# A minibinder against an AsnC/Lrp ligand binding domain

The surface this binder covered was an exposed strand edge and the helix beside it. It belonged to a Bdellovibrionota protein containing the ligand binding domain of the AsnC/Lrp transcription regulators. Every structure and binding effect here was computed rather than measured, and could be mistaken.

The target sequence: MQNEWIAQVHVKWTKDAPVWENWAWLQDWKEVKWAGSSMGEWDMILWVDVQSPKDLESFVHDKLWAKKWVSETKSTWTKEVWSQQASA

The starting binder, 65 residues long: SPDRFDINAVLIGRRKSDLDGEPVEPRFSAIPSGVTSLAAADMIQEAFDPYEPDYLEIRVRALEN

Co-folded model of the target and the binder:
């Protein structure tokens, strides 16, 4: 069976990125399974379900870097080793 | 849209030719000589093909004009 690797993508906005009141536009990105707003070095974290590093970079290029308000991305492959899923 | 990028990748893994050997950490860097993120992705894939990955990180940063 295939492993359960999933990609984690950290995103930093540009200084003039819009402040948006909802995140419904993320629905157009079918690869995105979870998104969180964060404080610190990165502004947003995405969990992205893609099949390969090449598909990950294509997603990052075609979706994230197409937005004019992205200044930096960091993509890593992540394997779930445990999770708390009692209430879902 | 930015037209120049600072692209860095690092892999930790073993060479496919020596899976019993020690892990290594090859790196790829492409800096402001006009490499696009898509061209860099192809170059990263080629550069890292000899390795079985345990970890892969790709960082893309737009450079100020």
């Amino acid at each position: 069976m295939q492993n359960e690797w999933i990609a984690q993508v950290h995103v930093k906005w540009t200084k003039d990125a819009p402040v948006w009141e909802n995140w419904a536009w993320l629905q157009d990105w079918k690869e995105v399974k979870w998104a969180g707003s964060s404080m610190g070095e990165w502004d947003m974290i995405l969990w992205v379900d893609v099949q390969s590093p090449k598909d990950l970079e294509s997603f990052v290029h075609d979706k994230l870097w197409a937005k004019k308000w992205v200044s930096e991305t960091k993509s890593t492959w992540t394997k779930e080793v445990w999770s708390q899923q009692a209430s879902a | 849209s930015p037209d120049r990028f600072d692209i860095n990748a690092v892999l930790i893994g073993r060479r496919k030719s020596d899976l019993d050997g020690e892990p290594v950490e090859p790196r790829f860097s492409a800096i402001p000589s006009g490499v696009t993120s898509l061209a860099a992705a192809d170059m990263i894939q080629e550069a890292f093909d000899p390795y079985e990955p345990d970890y892969l990180e790709i960082r893309v940063r737009a450079l100020e004009n």

The binder's third strand paired with the target's edge, its Leu56, Ile58, Val60 and Ala62 making backbone hydrogen bonds to target Trp77, Ser75, Thr73 and Ser71, respectively. Its first helix lay against Lys54, Glu57 and His61 of the target's helix, and several binder side chains gathered around target Trp65. Each round applied one or two swaps to the incumbent, the best design so far, and was judged against it.

## The amino terminus and the first helix

Round 1 modeled S1D, at the tip of the binder's opening loop, and it appeared to leave binding about the same. Ser1 had only grazed target Trp65, and aspartate found no lasting partner. Binder Ala41 and Asp42 gained packing against target Lys54, to no evident benefit, and the starting design stayed.

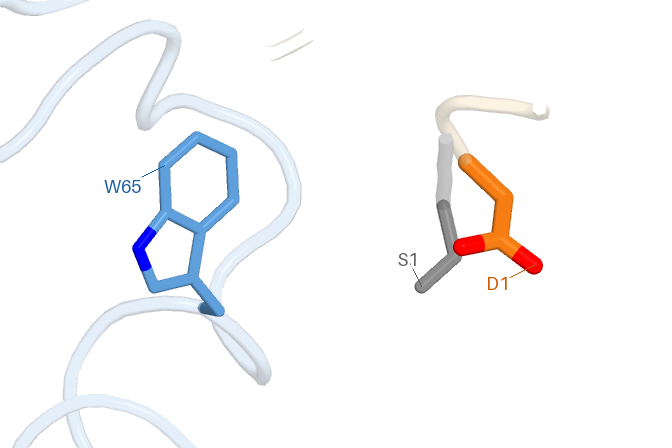
S1D near target Trp65, with the old side chain in gray, the new one in orange and the target in blue. Here and below, any dashes link polar atoms that lie close in one sampled model; the description keeps to bonds found in a majority of the models.

In round 2, Q45F, in the first helix, was expected to strengthen the complex greatly. Glutamine had rested against target Lys54, while phenylalanine reached Pro53 as well. A proline ring and the carbon stem of a lysine offer a nonpolar patch, which probably suited an aromatic ring better than an amide. Elsewhere, binder Ser37 met target Trp65 and binder Leu38 met target Glu57, though binder Leu56 lost its packing against target Trp77. This variant became the incumbent.

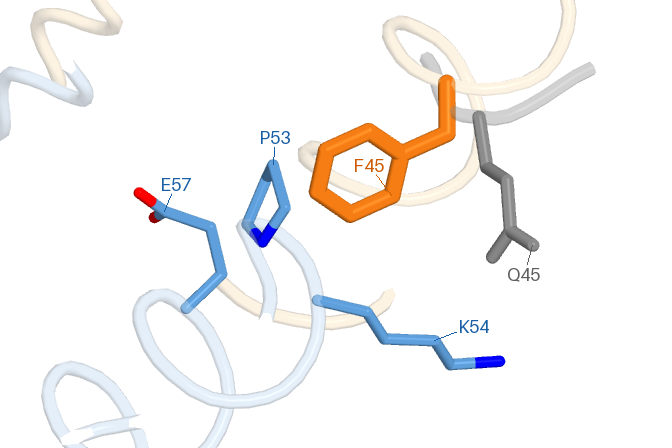
Q45F beside target Pro53, Lys54 and Glu57.

Round 3 looked at S1I+F45D, and the predicted call was sharply reduced binding. No reliable bound arrangement emerged, so there were no new contacts to read. Trading the ring on target Pro53 and Lys54 for a short, charged group seemed a likelier cause than altering the loose terminus, but the swaps were not separated.

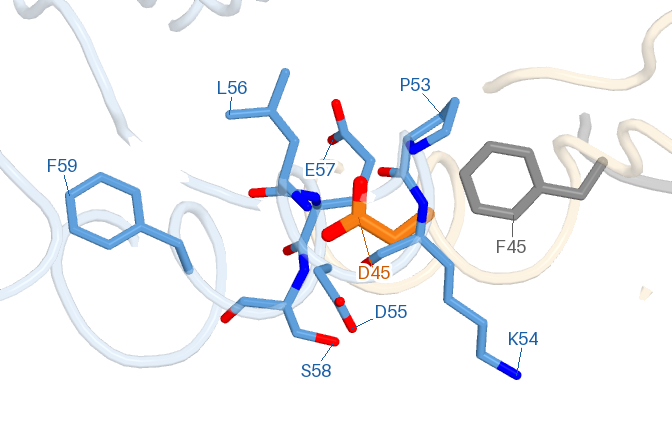
F45D, laid onto the earlier design's pose, with target Pro53 through Phe59.

## The third strand and its helical neighbor

Carrying V60L in its third strand, the binder of round 4 was predicted to attach less firmly. Like valine, leucine touched target Trp65 and kept the backbone bond to target Thr73. The losses came around the binder's helix, where Thr36, Ser37 and Leu38 let go of target His61, Trp65 and Glu57, respectively. In this setting, the longer side chain may have nudged the helix aside.

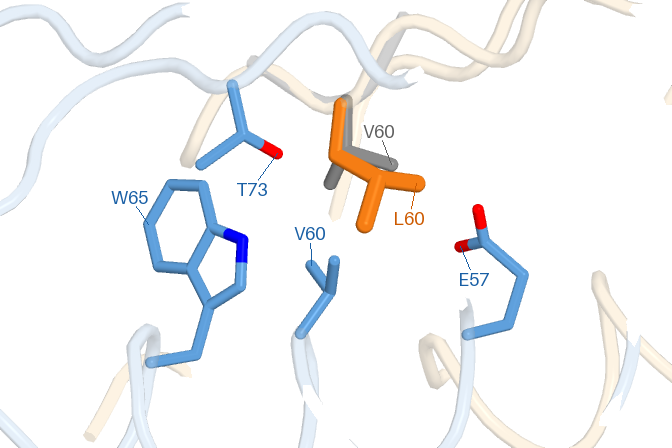
V60L among target Glu57, Val60, Trp65 and Thr73.

In round 5, the model suggested that L38N+F45E, both in the first helix, left affinity far lower than before. Leu38 had lain against target Glu57 and His61, whereas asparagine merely brushed Ser58. Glutamate at binder position 45 still touched target Lys54 but gave up Pro53, and the salt bridge from binder Asp54 to target Lys79 disappeared. Both swaps removed nonpolar surface, and either could have been costly.

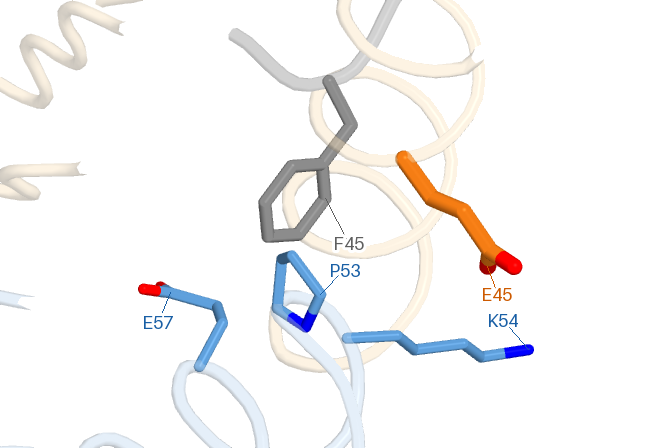
F45E beside target Pro53, Lys54 and Glu57.

Round 6 brought L56F+R61Y, which, as modeled, rendered the binder far less potent than the incumbent. These third-strand residues had leaned on target Pro53 and Glu72, respectively, and with both made aromatic the binder could not be placed with confidence. Crowding was plausible, though neither ring could be singled out.

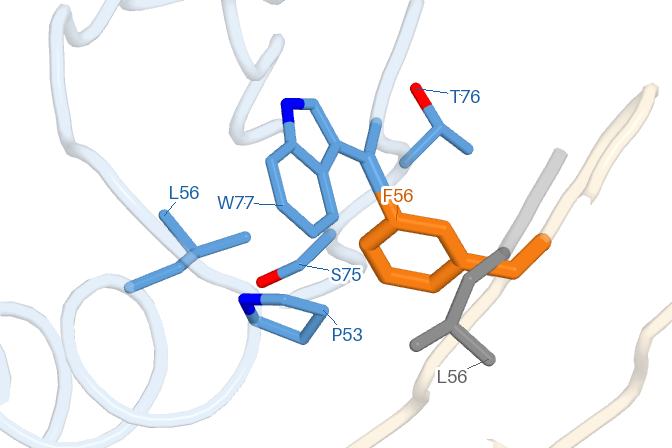
L56F with target Pro53, Leu56 and Ser75 through Trp77.

Round 7 modeled V60K, and it appeared to impair binding severely. Valine had sat against target Trp65 within the paired strand, and the lysine variant gave no trustworthy complex. Burying a charge without a partner is expensive, which may have been the difficulty.

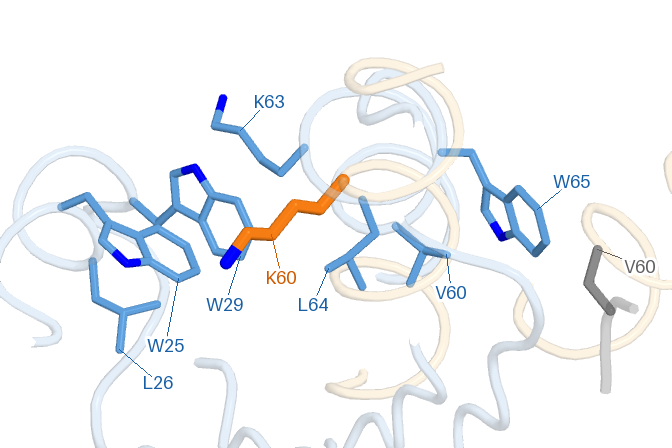
V60K, laid onto the earlier design's pose, near target Trp25, Trp29, Val60, Leu64 and Trp65.

In round 8, I44V+V60L was expected to strengthen the complex, and it became the incumbent, with Phe45 retained. Binder position 44, in the first helix, had no stable target contact before or after. Binder Leu60 kept the backbone bond to target Thr73 but lost the contact with Trp65, so the contacts did not explain the gain.

The useful comparison was round 4, where V60L alone had lowered predicted binding. Adding I44V reversed that result, perhaps because a smaller residue made room for leucine within the binder. I44V was never tried by itself.

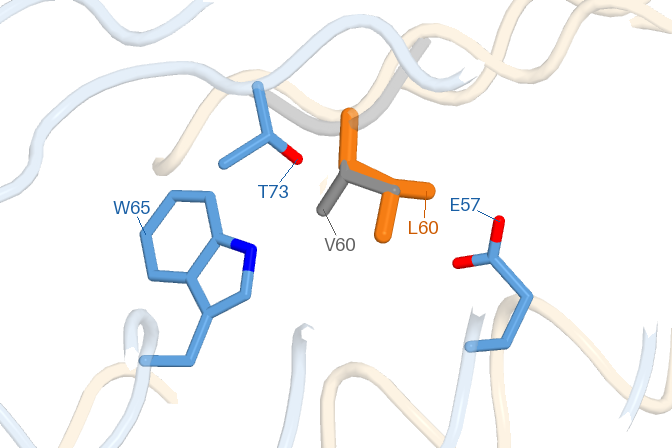
V60L with target Glu57, Trp65 and Thr73.

## Along the paired strands and at the periphery

Round 9 looked at Y55H, early in the third strand, and the predicted call was little change in binding. Tyrosine had lain across target Thr76 and Thr78; histidine stayed on the former and hydrogen-bonded to the latter. Either ring apparently suited these small polar neighbors, and the incumbent kept tyrosine.

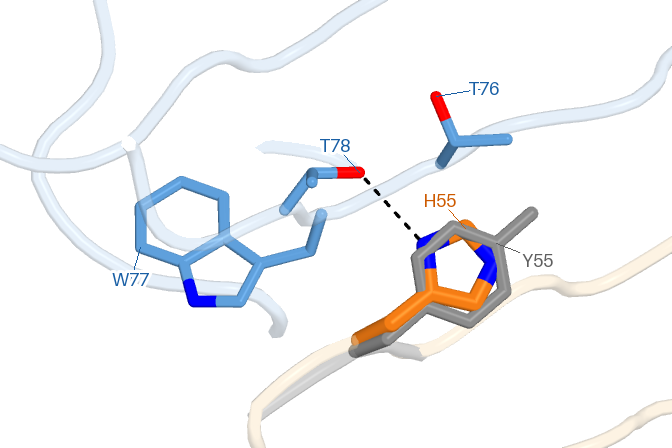
Y55H beside target Thr76, Trp77 and Thr78.

Carrying R27V+E64P, the binder of round 10 was predicted to attach about as firmly as before. Neither site, one in the second strand and one in the tail, engaged the target steadily in either form. Binder Ser1 picked up a hydrogen bond to the backbone of target Trp65, but the incumbent stood.

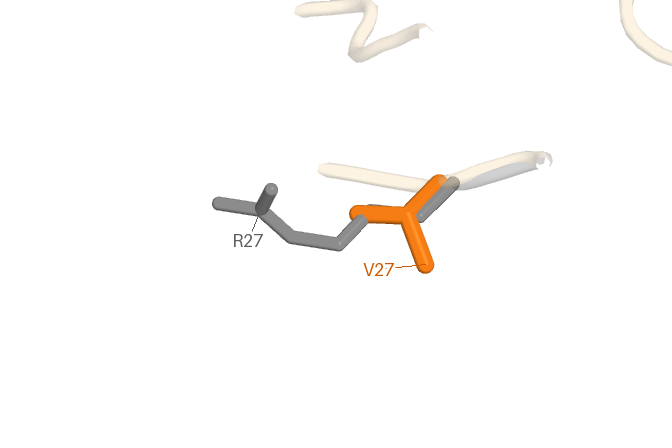
R27V, with no target residue close enough to be drawn.

In round 11, the model suggested that R59Q, midway along the third strand, left affinity roughly where it was. Arginine had formed salt bridges with target Glu41 and Glu72, but had also sat near the positive charge of target Lys12. Glutamine hydrogen-bonded to Glu72 and preserved the packing against target Trp42 and Lys74. Lost attraction and relieved repulsion may have balanced, and the swap was not kept.

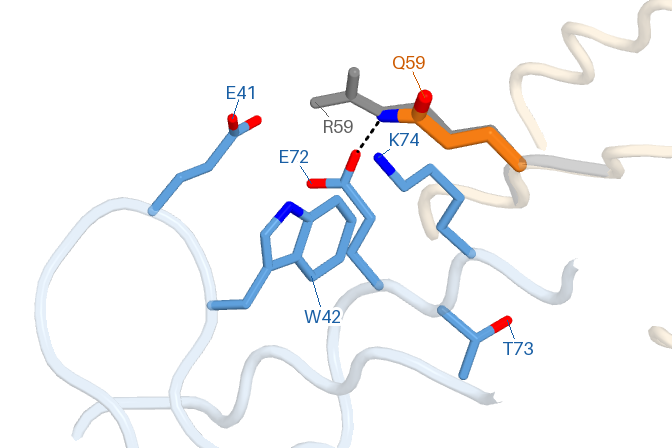
R59Q among target Glu41, Trp42, Glu72 and Lys74.

L56I, in round 12, left the binder about as potent as the incumbent in the prediction. Isoleucine reproduced both the contact with target Pro53 and the backbone bond to target Trp77. The site seemed to accept either branching pattern at this size, and leucine stayed.

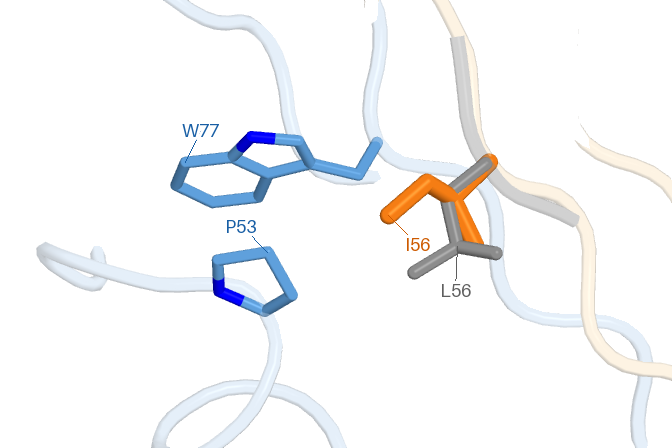
L56I with target Pro53 and Trp77.

Round 13 modeled E57M+A62I, both in the third strand, and the pair appeared to impair binding. Binder Glu57 had touched target Lys74 and Thr76, while methionine reached only Lys74. Binder Ile62 kept alanine's contacts and added packing against target Ser71. Around target Trp65, binder Leu60 gained contact and binder Pro2 lost it. Either the missing negative charge near a lysine or the extra bulk near the tryptophan could have been responsible.

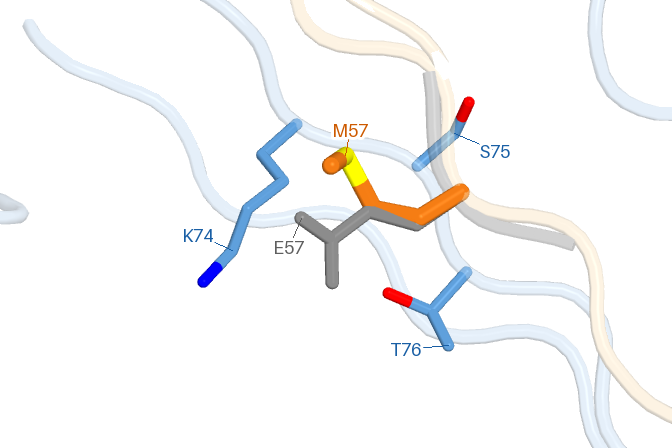
E57M beside target Lys74, Ser75 and Thr76.

## Facing the target's helix

In round 14, F45R+I58N was expected to weaken the complex greatly. Binder Phe45 had covered target Pro53, Lys54 and Glu57, and binder Ile58 had reached that same glutamate from the strand. The variant had no dependable placement. Putting charged and polar groups in these nonpolar positions probably disrupted packing, though each swap's share was unknown.

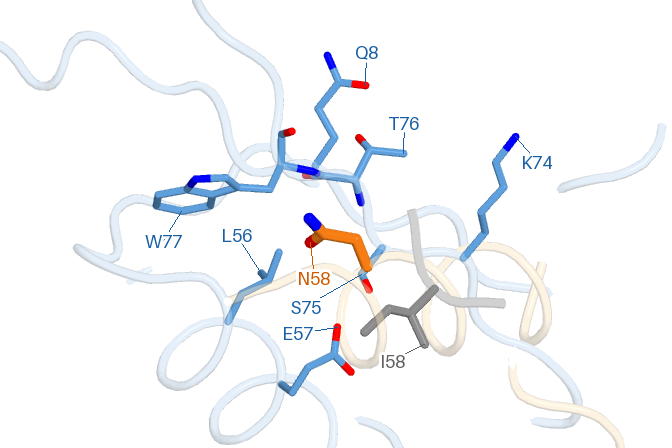
I58N, laid onto the earlier design's pose, near target Leu56, Glu57 and Lys74 through Trp77.

Round 15 looked at S37N, in the first helix, and the predicted call was reduced binding. Serine had touched target Trp65, and asparagine touched His61 too, so the contacts alone did not explain the drop. Perhaps a larger polar group was harder to accommodate between the helices.

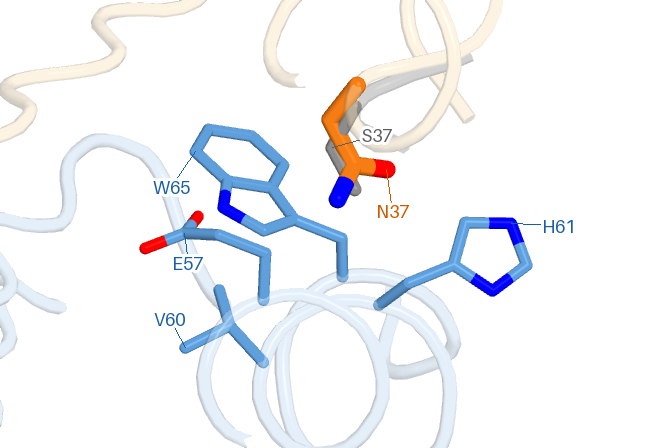
S37N among target Glu57, Val60, His61 and Trp65.

Carrying L60T, the binder of round 16 was predicted to attach with about equal firmness. Threonine, shaped much like valine, touched target Trp65 and held the backbone bond to Thr73. Binder Asp42 lost its salt bridge to target Lys54, and binder Ile58 lost an additional hydrogen bond to target Ser75 while staying paired with it. Modest polarity seemed tolerable here, but leucine remained.

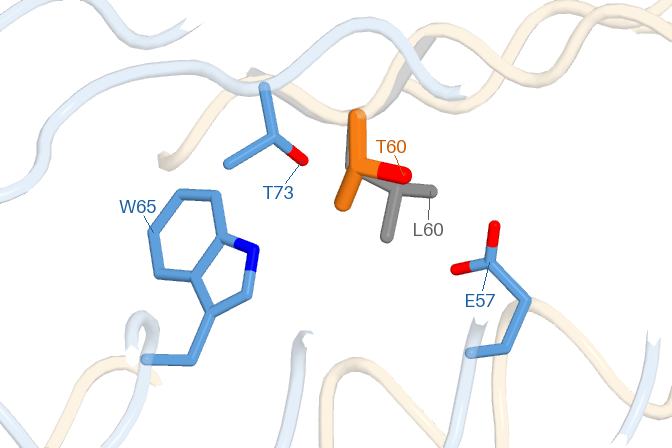
L60T with target Glu57, Trp65 and Thr73.

In round 17, the model suggested that P2V, in the opening loop, left affinity about where it was. Proline and valine both offered a small nonpolar surface to target Trp65, which probably made them interchangeable. Added packing from binder Leu60 and Ala62 brought no clear advantage, and the incumbent held.

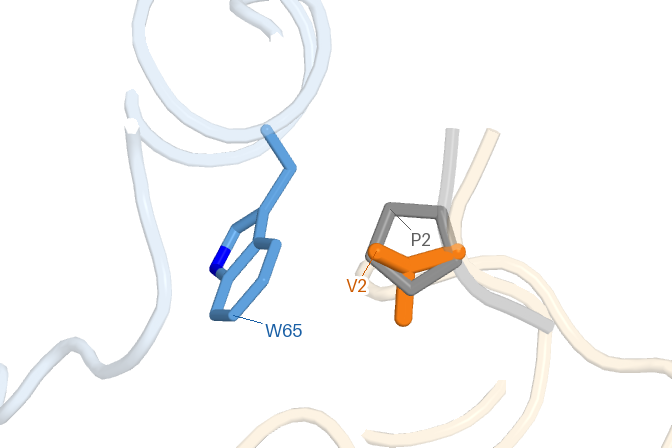
P2V beside target Trp65.

S37Y+E57G, in round 18, was computed to render the binder far less potent than the incumbent. Tyrosine spread beyond target Trp65 onto target Glu57, Val60 and His61, hydrogen-bonding to the glutamate. On the binder's strand, glycine gave up the packing against target Lys74 and Thr76 and only skimmed Ser75 and Thr76. Glycine often destabilizes strands, and tyrosine may have crowded the helices, so either could have outweighed the new contacts.

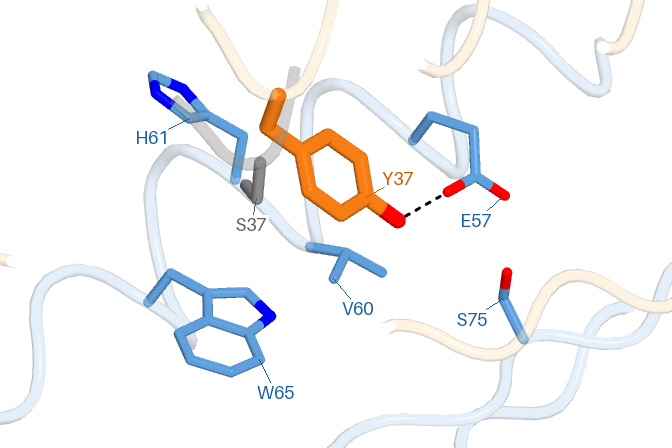
S37Y among target Glu57, Val60, His61, Trp65 and Ser75.

Round 19 modeled I58H, and it appeared to impair binding severely. Isoleucine had pressed against target Glu57 while its backbone paired with target Ser75; with histidine, no convincing complex formed. This lone swap suggested that the site depended on a branched, nonpolar side chain, in keeping with round 14.

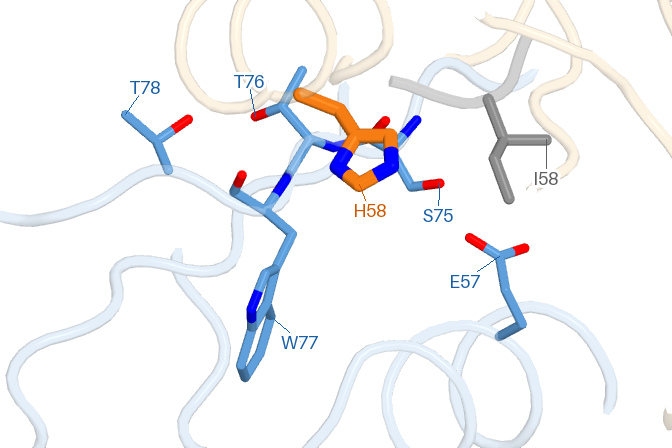
I58H, laid onto the earlier design's pose, near target Glu57 and Ser75 through Thr78.

## The whole interface

The best design was the incumbent from round 8, carrying I44V+Q45F+V60L, and its predicted binding was far better than that of the start.

Its sequence: SPDRFDINAVLIGRRKSDLDGEPVEPRFSAIPSGVTSLAAADMVFEAFDPYEPDYLEIRLRALEN

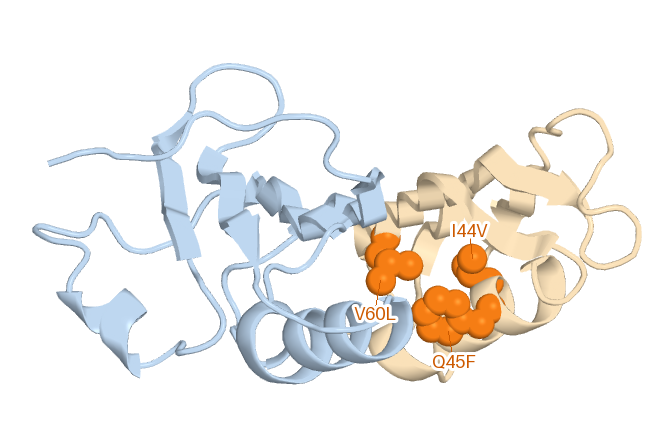
The whole final complex, with the target in pale blue, the binder in pale orange and the side chains that differ from the start as orange spheres.

So what did this target want? The predictions favored a binder strand paired along target Ser71 to Trp77, with nonpolar side chains facing the target's helix. The clearest preferences were phenylalanine at binder position 45, over target Pro53 and Lys54, and isoleucine at binder position 58. Binder position 60 suited an uncharged residue of modest size: leucine was favored only alongside Val44, where threonine did about as well.

Elsewhere on the binder, the predictions preferred a small serine at 37, accepted leucine or isoleucine at 56, and tolerated the swaps tried at 2, 27, 55, 59 and 64. They argued against lysine at 60, histidine at 58 and asparagine at 37. Less certainly, because the swaps came in pairs, they disfavored charge at 45, a polar residue at 38, extra bulk at 56, 61 or 62, and the loss of glutamate at 57.